Engineer: How does a helical binder cover a site where aromatic rings, which suit a nonpolar partner, lie among acidic and basic side chains that are costly to pull out of water? The target is a glyoxalase from Streptomyces griseochromogenes, and the design is an 85-residue minibinder.

Target sequence: MAILKTYARLWSEDLDKALPPLVELVGADPHLRFEFEDVEVGAIGDFLVIAGTADAAARLPRGTTTVIVSDLDQVQTVLTSHGAEVTFGPAQGPTGSYLFARHADGSEVEYVQWKPELEAQIIM

Starting binder: SENLENKTIEELLEMFGGLAMRARAASGEKMNAVDIVALGNELAETGDEEIAEEILEELKKYLSEEDYERAKRVVYMIMKKAREQ

Predicted complex (target, then binder):
């Protein structure tokens, strides 16, 4: 199983302001919250909210989607065999290893393999 | 945050990845960030000073002076901890 979860990425200047309306709409609390570089990240439902200043946002790769996968190496192999280009990584992040890829059609997507304990906690 | 001695190699590689991402952005995506991150992983396994120097030579082209000084401290600490293993 290659794809475990797909998040729509949202941008905000303040995570504490962005989350409450999503909590009400989704009907659940965030299941993950962490810092990465100059941004704070909160996962709720199928949303990944990335919060920071405009300058911090400009330093991150563009993309609307973060996809959690069970095997990042396998996903990378499949992506490149279909004309995608890895644009950053594979690298180590707070929740596991990650890369950004630009698909042949120009879509930019982050792919993440969570650490085993986090995958087990959230995916079951 | 400035006390790198207390960081694990994994935590230092996370910091390094962020610096590589800053350098990639500053370079207008001209820097080969895939290669630089791979060199960081190799440095963490080998402690090879030539790898550290190659990384820093590339990062210096794109990082601000302040970020470059931070990158030097992170890269050399990765090297130091790799040699202690």
């Amino acid at each position: 199983m290659a794809i475990l979860k797909t998040y729509a990425r949202l941008w905000s200047e303040d995570l504490d302001k962005a989350l409450p309306p999503l909590v009400e709409l989704v009907g659940a609390d965030p299941h993950l919250r962490f810092e990465f570089e100059d941004v704070e990240v909160g996962a709720i439902g199928d949303f990944l909210v990335i919060a920071g200043t405009a300058d911090a946002a400009a330093r991150l790769p563009r993309g609307t989607t973060t996809v959690i996968v069970s095997d990042l190496d396998q996903v990378q192999t499949v992506l490149t065999s279909h004309g995608a280009e890895v644009t950053f990584g594979p690298a180590q992040g707070p929740t596991g290893s990650y890369l950004f890829a630009r698909h042949a059609d120009g879509s930019e997507v982050e792919y993440v393999q969570w650490k085993p304990e986090l995958e087990a906690q959230i995916i079951m | 945050s400035e006390n790198l001695e207390n960081k694990t190699i994994e935590e230092l590689l996370e910091m390094f990845g962020g610096l590589a991402m800053r350098a990639r952005a500053a370079s207008g995506e001209k820097m080969n960030a895939v290669d630089i991150v791979a060199l960081g992983n190799e440095l963490a396994e080998t402690g090879d000073e030539e790898i550290a120097e190659e990384i820093l030579e590339e990062l210096k082209k794109y990082l601000s002076e302040e970020d470059y000084e931070r990158a030097k401290r992170v890269v050399y600490m990765i090297m130091k901890k790799a040699r202690e293993q």

Analyst: It needs to match both shape and charge. All structures and outcomes here are computed, with no experiment behind them. In the starting model, the binder's first two helices meet the target around its Phe88, with salt bridges nearby. Every mutation is in the binder, and each mutant is compared with the running best.

Engineer: What does Arg24 to Gln do?

Analyst: It is strongly disfavored by the calculation. Arg24, in helix 1, hydrogen-bonds to the backbone of target Thr87 and rests against Thr87 and Phe88, despite the target's similarly charged Arg102 nearby. The mutant cannot be placed reliably, so its contacts are unknown, but glutamine may be too small to cover that surface.

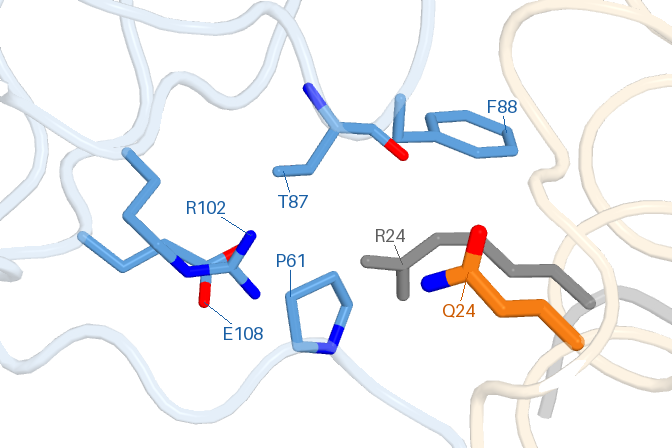
Arg24 to Gln, with the old side chain gray, the new one orange, and target residues including Thr87, Phe88 and Arg102 blue. The close-ups each come from a single predicted structure, whose polar contacts are dashed; some don't hold up in repeat predictions, and the text doesn't count them.

Engineer: And Glu14 to Gln together with Met21 to Glu?

Analyst: Predicted affinity decreases sharply, and the binding mode becomes uncertain. Both sit in helix 1, Glu14 against target Gln92 and Gly93, and Met21 among target Phe36, Leu60, Pro61, Phe88 and Tyr98. Burying a charge in that greasy pocket is a plausible cause, though the mutations are not separated.

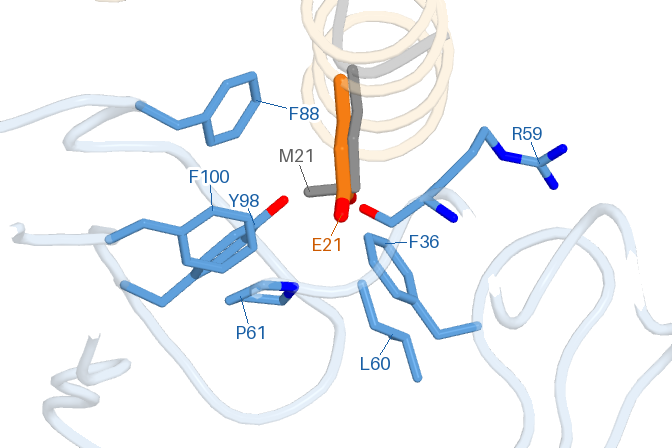
Met21 to Glu, with target Phe36, Leu60, Pro61, Phe88 and Tyr98.

Engineer: How about Leu19 to Met?

Analyst: Predicted binding is essentially unchanged. Either side chain at this helix 1 position only grazes target Glu37. Binder Arg24 loses its contact with target Phe88 at no evident cost, and the starting design remains the running best.

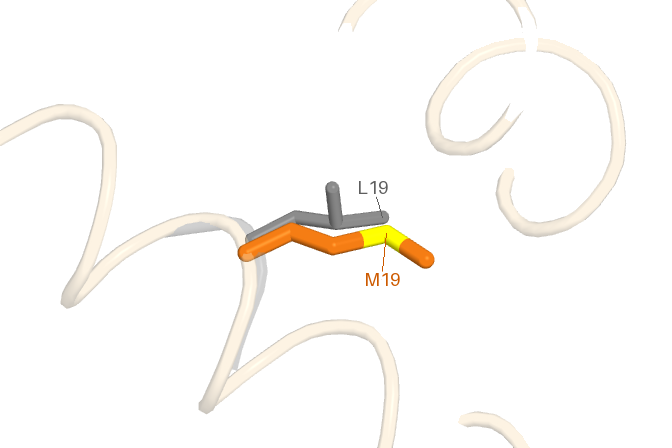
Leu19 to Met, with no target residue close enough to draw.

Engineer: What happens with Val37 to Phe, in helix 2?

Analyst: It comes out far behind in the prediction. Valine fits against target Phe88 and Ala91, whereas the mutant has no dependable placement. The aromatic ring probably needs more room than this spot offers.

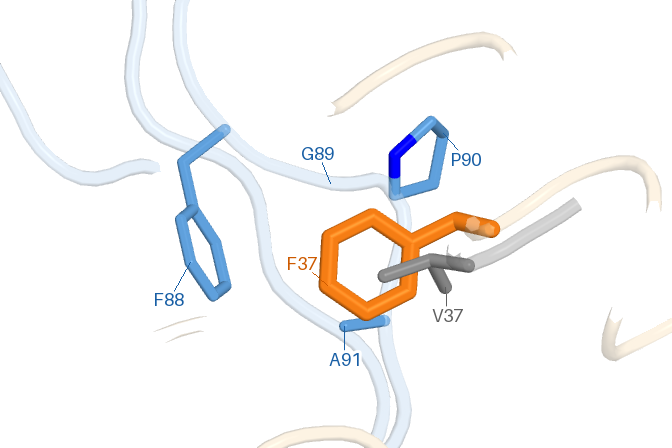
Val37 to Phe, beside target Phe88, Gly89, Pro90 and Ala91.

Engineer: And Val37 to Ile?

Analyst: That comes out level in the prediction. Isoleucine keeps the contacts with target Phe88 and Ala91, suggesting that there is room for an extra carbon on a branched side chain but little reward. Val37 stays.

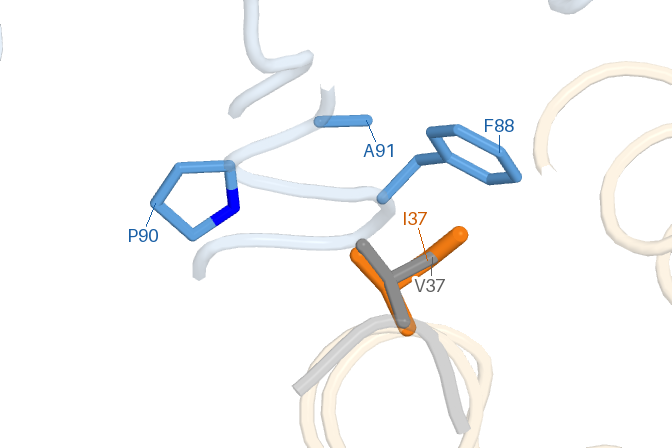
Val37 to Ile, beside target Phe88, Pro90 and Ala91.

Engineer: What about Gly18 to Gln with Arg24 to Ile?

Analyst: The pair is predicted to bind much worse. Gly18, in helix 1, only brushes target Glu37, and the mutant yields no trustworthy arrangement. Losing arginine's reach toward target Thr87 and Phe88 would fit the earlier result at position 24, but Gln18 may contribute.

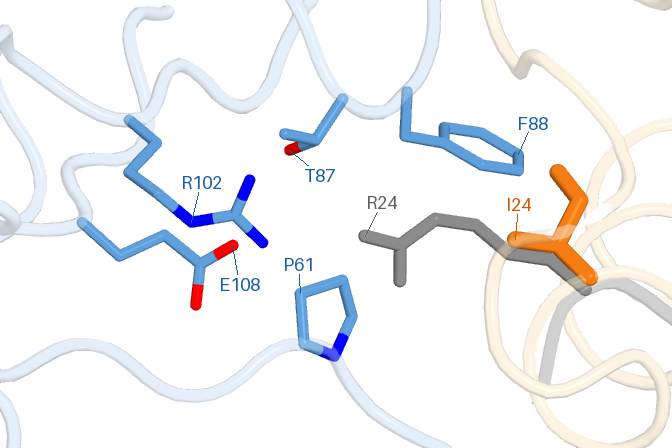
Arg24 to Ile, laid onto the earlier design's pose, with target Thr87, Phe88 and Arg102.

Engineer: How does Glu14 to Asp with Met21 to Lys fare?

Analyst: It is predicted to diminish binding greatly, leaving the new contacts unresolved. Both mutants that put a charge in place of Met21 fall far behind, which suggests that its pocket needs a nonpolar occupant. Each also alters position 14, however, so that remains an inference.

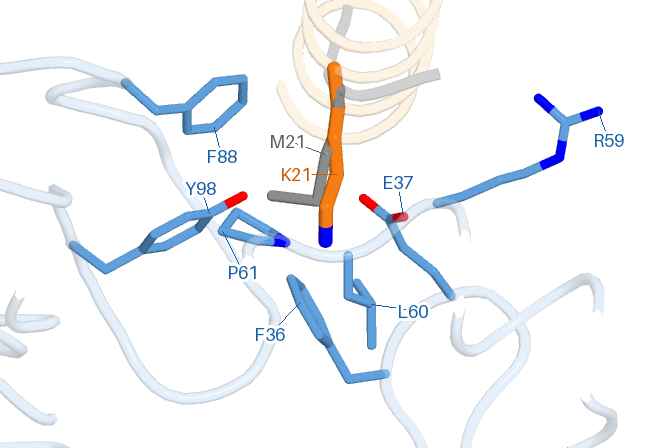
Met21 to Lys, with target Phe36, Leu60, Pro61, Phe88 and Tyr98.

Engineer: And Met15 to Asn?

Analyst: The calculation disfavors it heavily and settles on no clear binding mode. Met15 hardly reaches target Glu37, so the contacts do not explain this. Asparagine is a poor helix former and might unsettle helix 1.

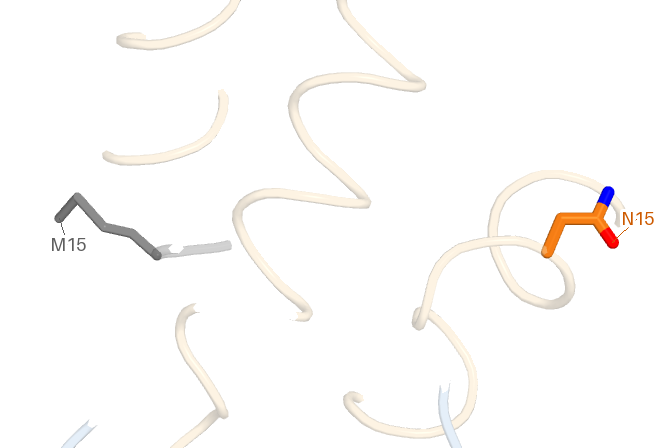
Met15 to Asn, laid onto the earlier design's pose, with no target residue near enough to draw.

Engineer: What does Ala33 to Met give?

Analyst: A large decrease in predicted affinity. The methyl group of Ala33, in helix 2, lies against target Phe88. The mutant's position on the target is uncertain, but a long side chain could keep the helix from approaching that ring.

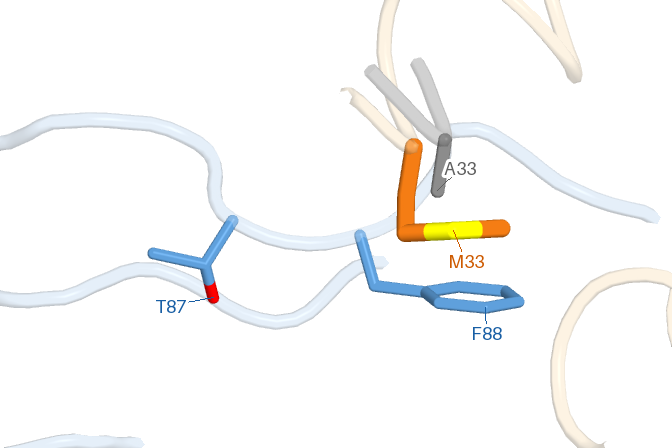
Ala33 to Met, beside target Thr87 and Phe88.

Engineer: Take Asn32 to Asp with Val74 to Ile.

Analyst: The calculation is indifferent to the pair. Position 32 is in a loop and position 74 in helix 4, and neither has lasting contact with the target before or after. The starting design is still the running best.

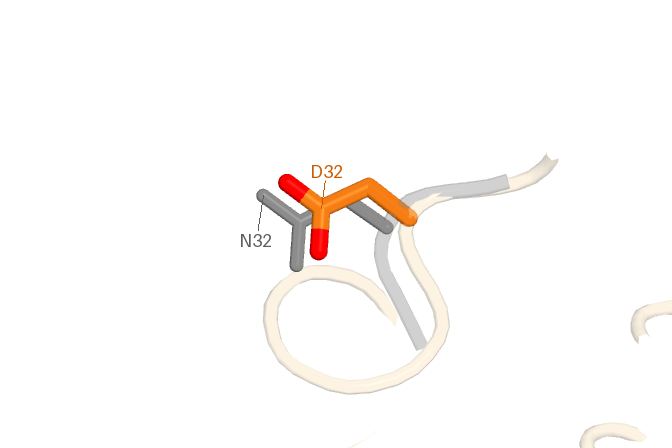
Asn32 to Asp, with no target residue within drawing distance.

Engineer: Where does Gly17 to Val with Arg22 to Asp land?

Analyst: It comes out far behind in the prediction, with no reliable placement. In helix 1, Gly17 skims target Phe88, and Arg22 forms salt bridges with target Glu37 and Asp38. Valine may crowd the ring, aspartate may repel the acids, or both.

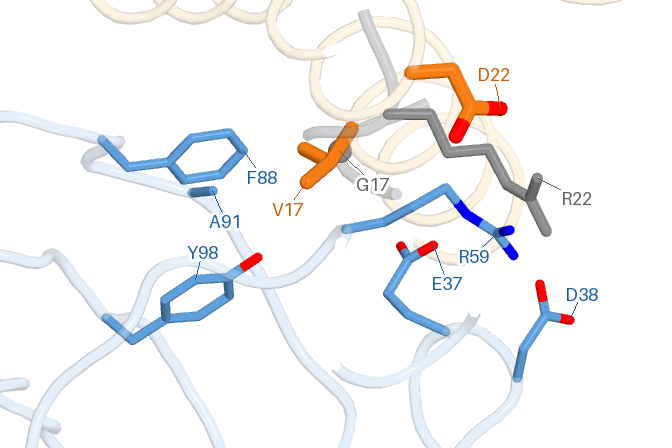
Arg22 to Asp and Gly17 to Val, with target Glu37, Asp38, Arg59 and Phe88.

Engineer: And Asp35 to Lys?

Analyst: It is predicted to bind better and becomes the running best. Neither residue at this helix 2 position steadily engages the target, and binder Val34 even loses contact with target Phe88, so the contacts offer no explanation. The charge reversal might act at longer range or within the binder.

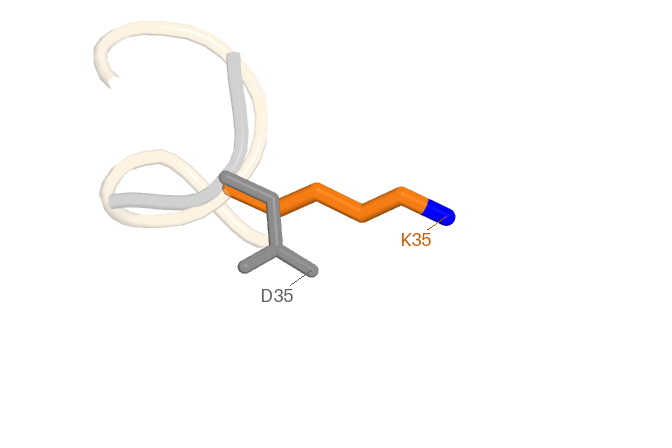
Asp35 to Lys, with no target residue near enough to be shown.

Engineer: What about Glu14 to Val?

Analyst: Predicted affinity increases greatly, and Val14 joins Lys35 in the running best. Valine keeps glutamate's contacts with target Gln92 and Gly93 and adds Phe36 and Pro94. Binder Leu13 now meets target Gln92, and binder Val34 regains target Phe88. A compact hydrocarbon probably suits the phenylalanine and proline rings better than a carboxylate that prefers water.

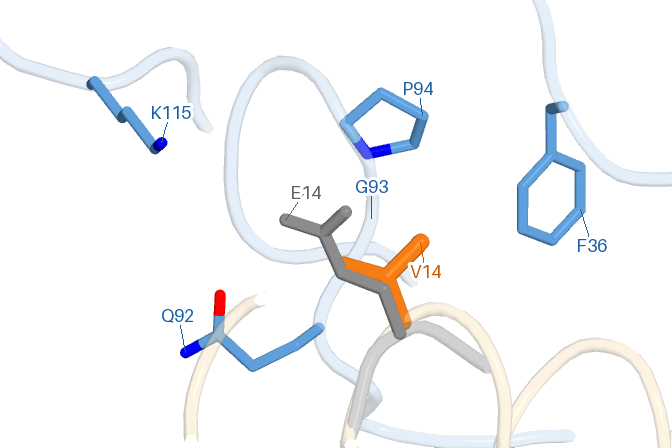
Glu14 to Val, with target Phe36, Gln92, Gly93 and Pro94.

Engineer: How does Arg24 to Tyr compare?

Analyst: It is predicted to bind about equally well, so Arg24 stays. Tyrosine preserves the hydrogen bond to the target's Thr87 backbone and adds packing against Thr87 and Phe88. Binder Val34 loses those same neighbors, and binder Glu29 comes near the target's likewise acidic Glu108, possibly offsetting the gain. Given the glutamine and isoleucine mutants, this position seems to need a long hydrogen-bond donor.

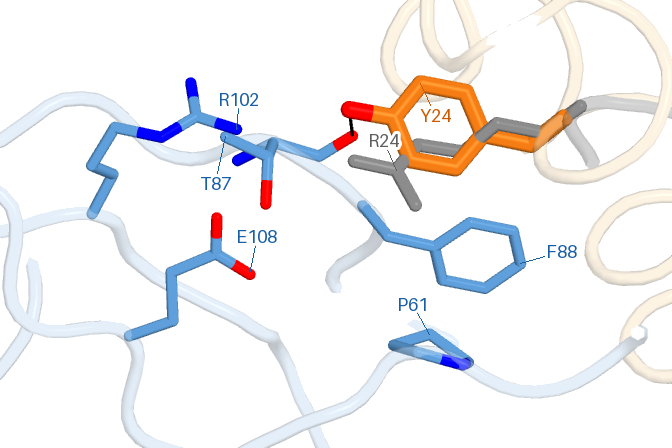
Arg24 to Tyr, with target Thr87, Phe88, Arg102 and Glu108.

Engineer: And Glu10 to Gly?

Analyst: Predicted affinity holds steady, and the mutation is not kept. Glu10, in helix 1, forms a salt bridge with target Lys115, while glycine makes no persistent contact. The bridge apparently adds little, as is common where water competes for the charges.

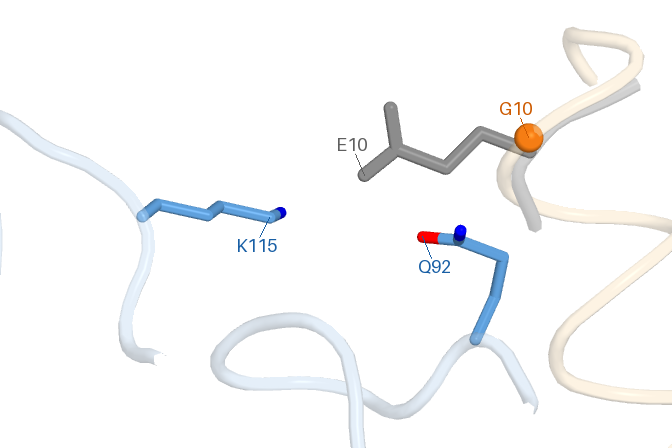
Glu10 to Gly, with target Gln92 and Lys115.

Engineer: What comes of Glu10 to Arg with Gly18 to Tyr?

Analyst: The pair comes out ahead in the prediction, and both are carried forward. Arg10 trades the salt bridge for hydrogen bonds to target Gln92 and the Gly93 backbone, although it lies against the positive Lys115. Where glycine scarcely reaches the target, Tyr18 covers its Phe36, Glu37 and Asp38 and hydrogen-bonds to Asp38. Meanwhile binder Met21 loses target Phe36, and binder Arg22 loses its bridge to target Glu37. Either mutation, or both, could supply the gain.

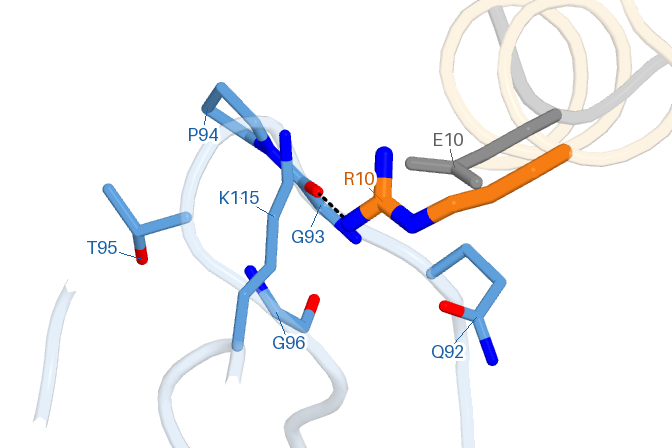
Glu10 to Arg, with target Gln92, Gly93, Pro94 and Lys115.

Engineer: And Tyr18 to Thr?

Analyst: It is predicted to bind far worse. Threonine touches only target Glu37, giving up Phe36 and the hydrogen bond to Asp38. Binder Val14 also loses target Pro94, and the restored bridge from binder Arg22 to target Glu37 does not compensate. Tyrosine's ring and reach therefore appear to matter in this design, though Arg10's own contribution remains unknown.

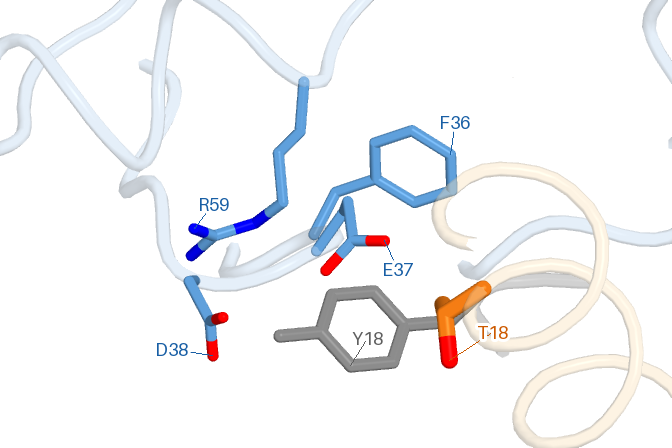
Tyr18 to Thr, with target Phe36, Glu37, Asp38 and Arg59.

Engineer: Which design is best overall?

Analyst: The one with Arg10, Val14, Tyr18 and Lys35, predicted to bind far better than the start: SENLENKTIRELLVMFGYLAMRARAASGEKMNAVKIVALGNELAETGDEEIAEEILEELKKYLSEEDYERAKRVVYMIMKKAREQ

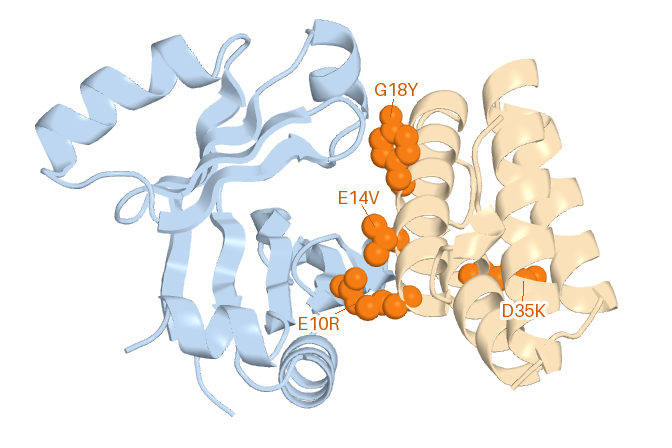
The final complex, with the target pale blue, the binder pale orange, and side chains that differ from the start as orange spheres.

Engineer: So what does this target want from a binder?

Analyst: The predictions favor a nonpolar center, with binder Met21 in the pocket of target Leu60, Pro61, Phe88 and Tyr98, and compact side chains at binder positions 20, 33, 34 and 37 around Phe88. Along helix 1 they favor valine at 14, tyrosine at 18 and a long donor at 24. Arg22 complements target Asp38, Arg10 is supported only alongside Tyr18, and Lys35 helps for unclear reasons. They disfavor bulk at 33 or 37, shorter replacements for Tyr18 or Arg24, and asparagine at 15. On the weaker evidence of paired mutations, they also argue against a charge at 21, an acid at 22 and branching at 17.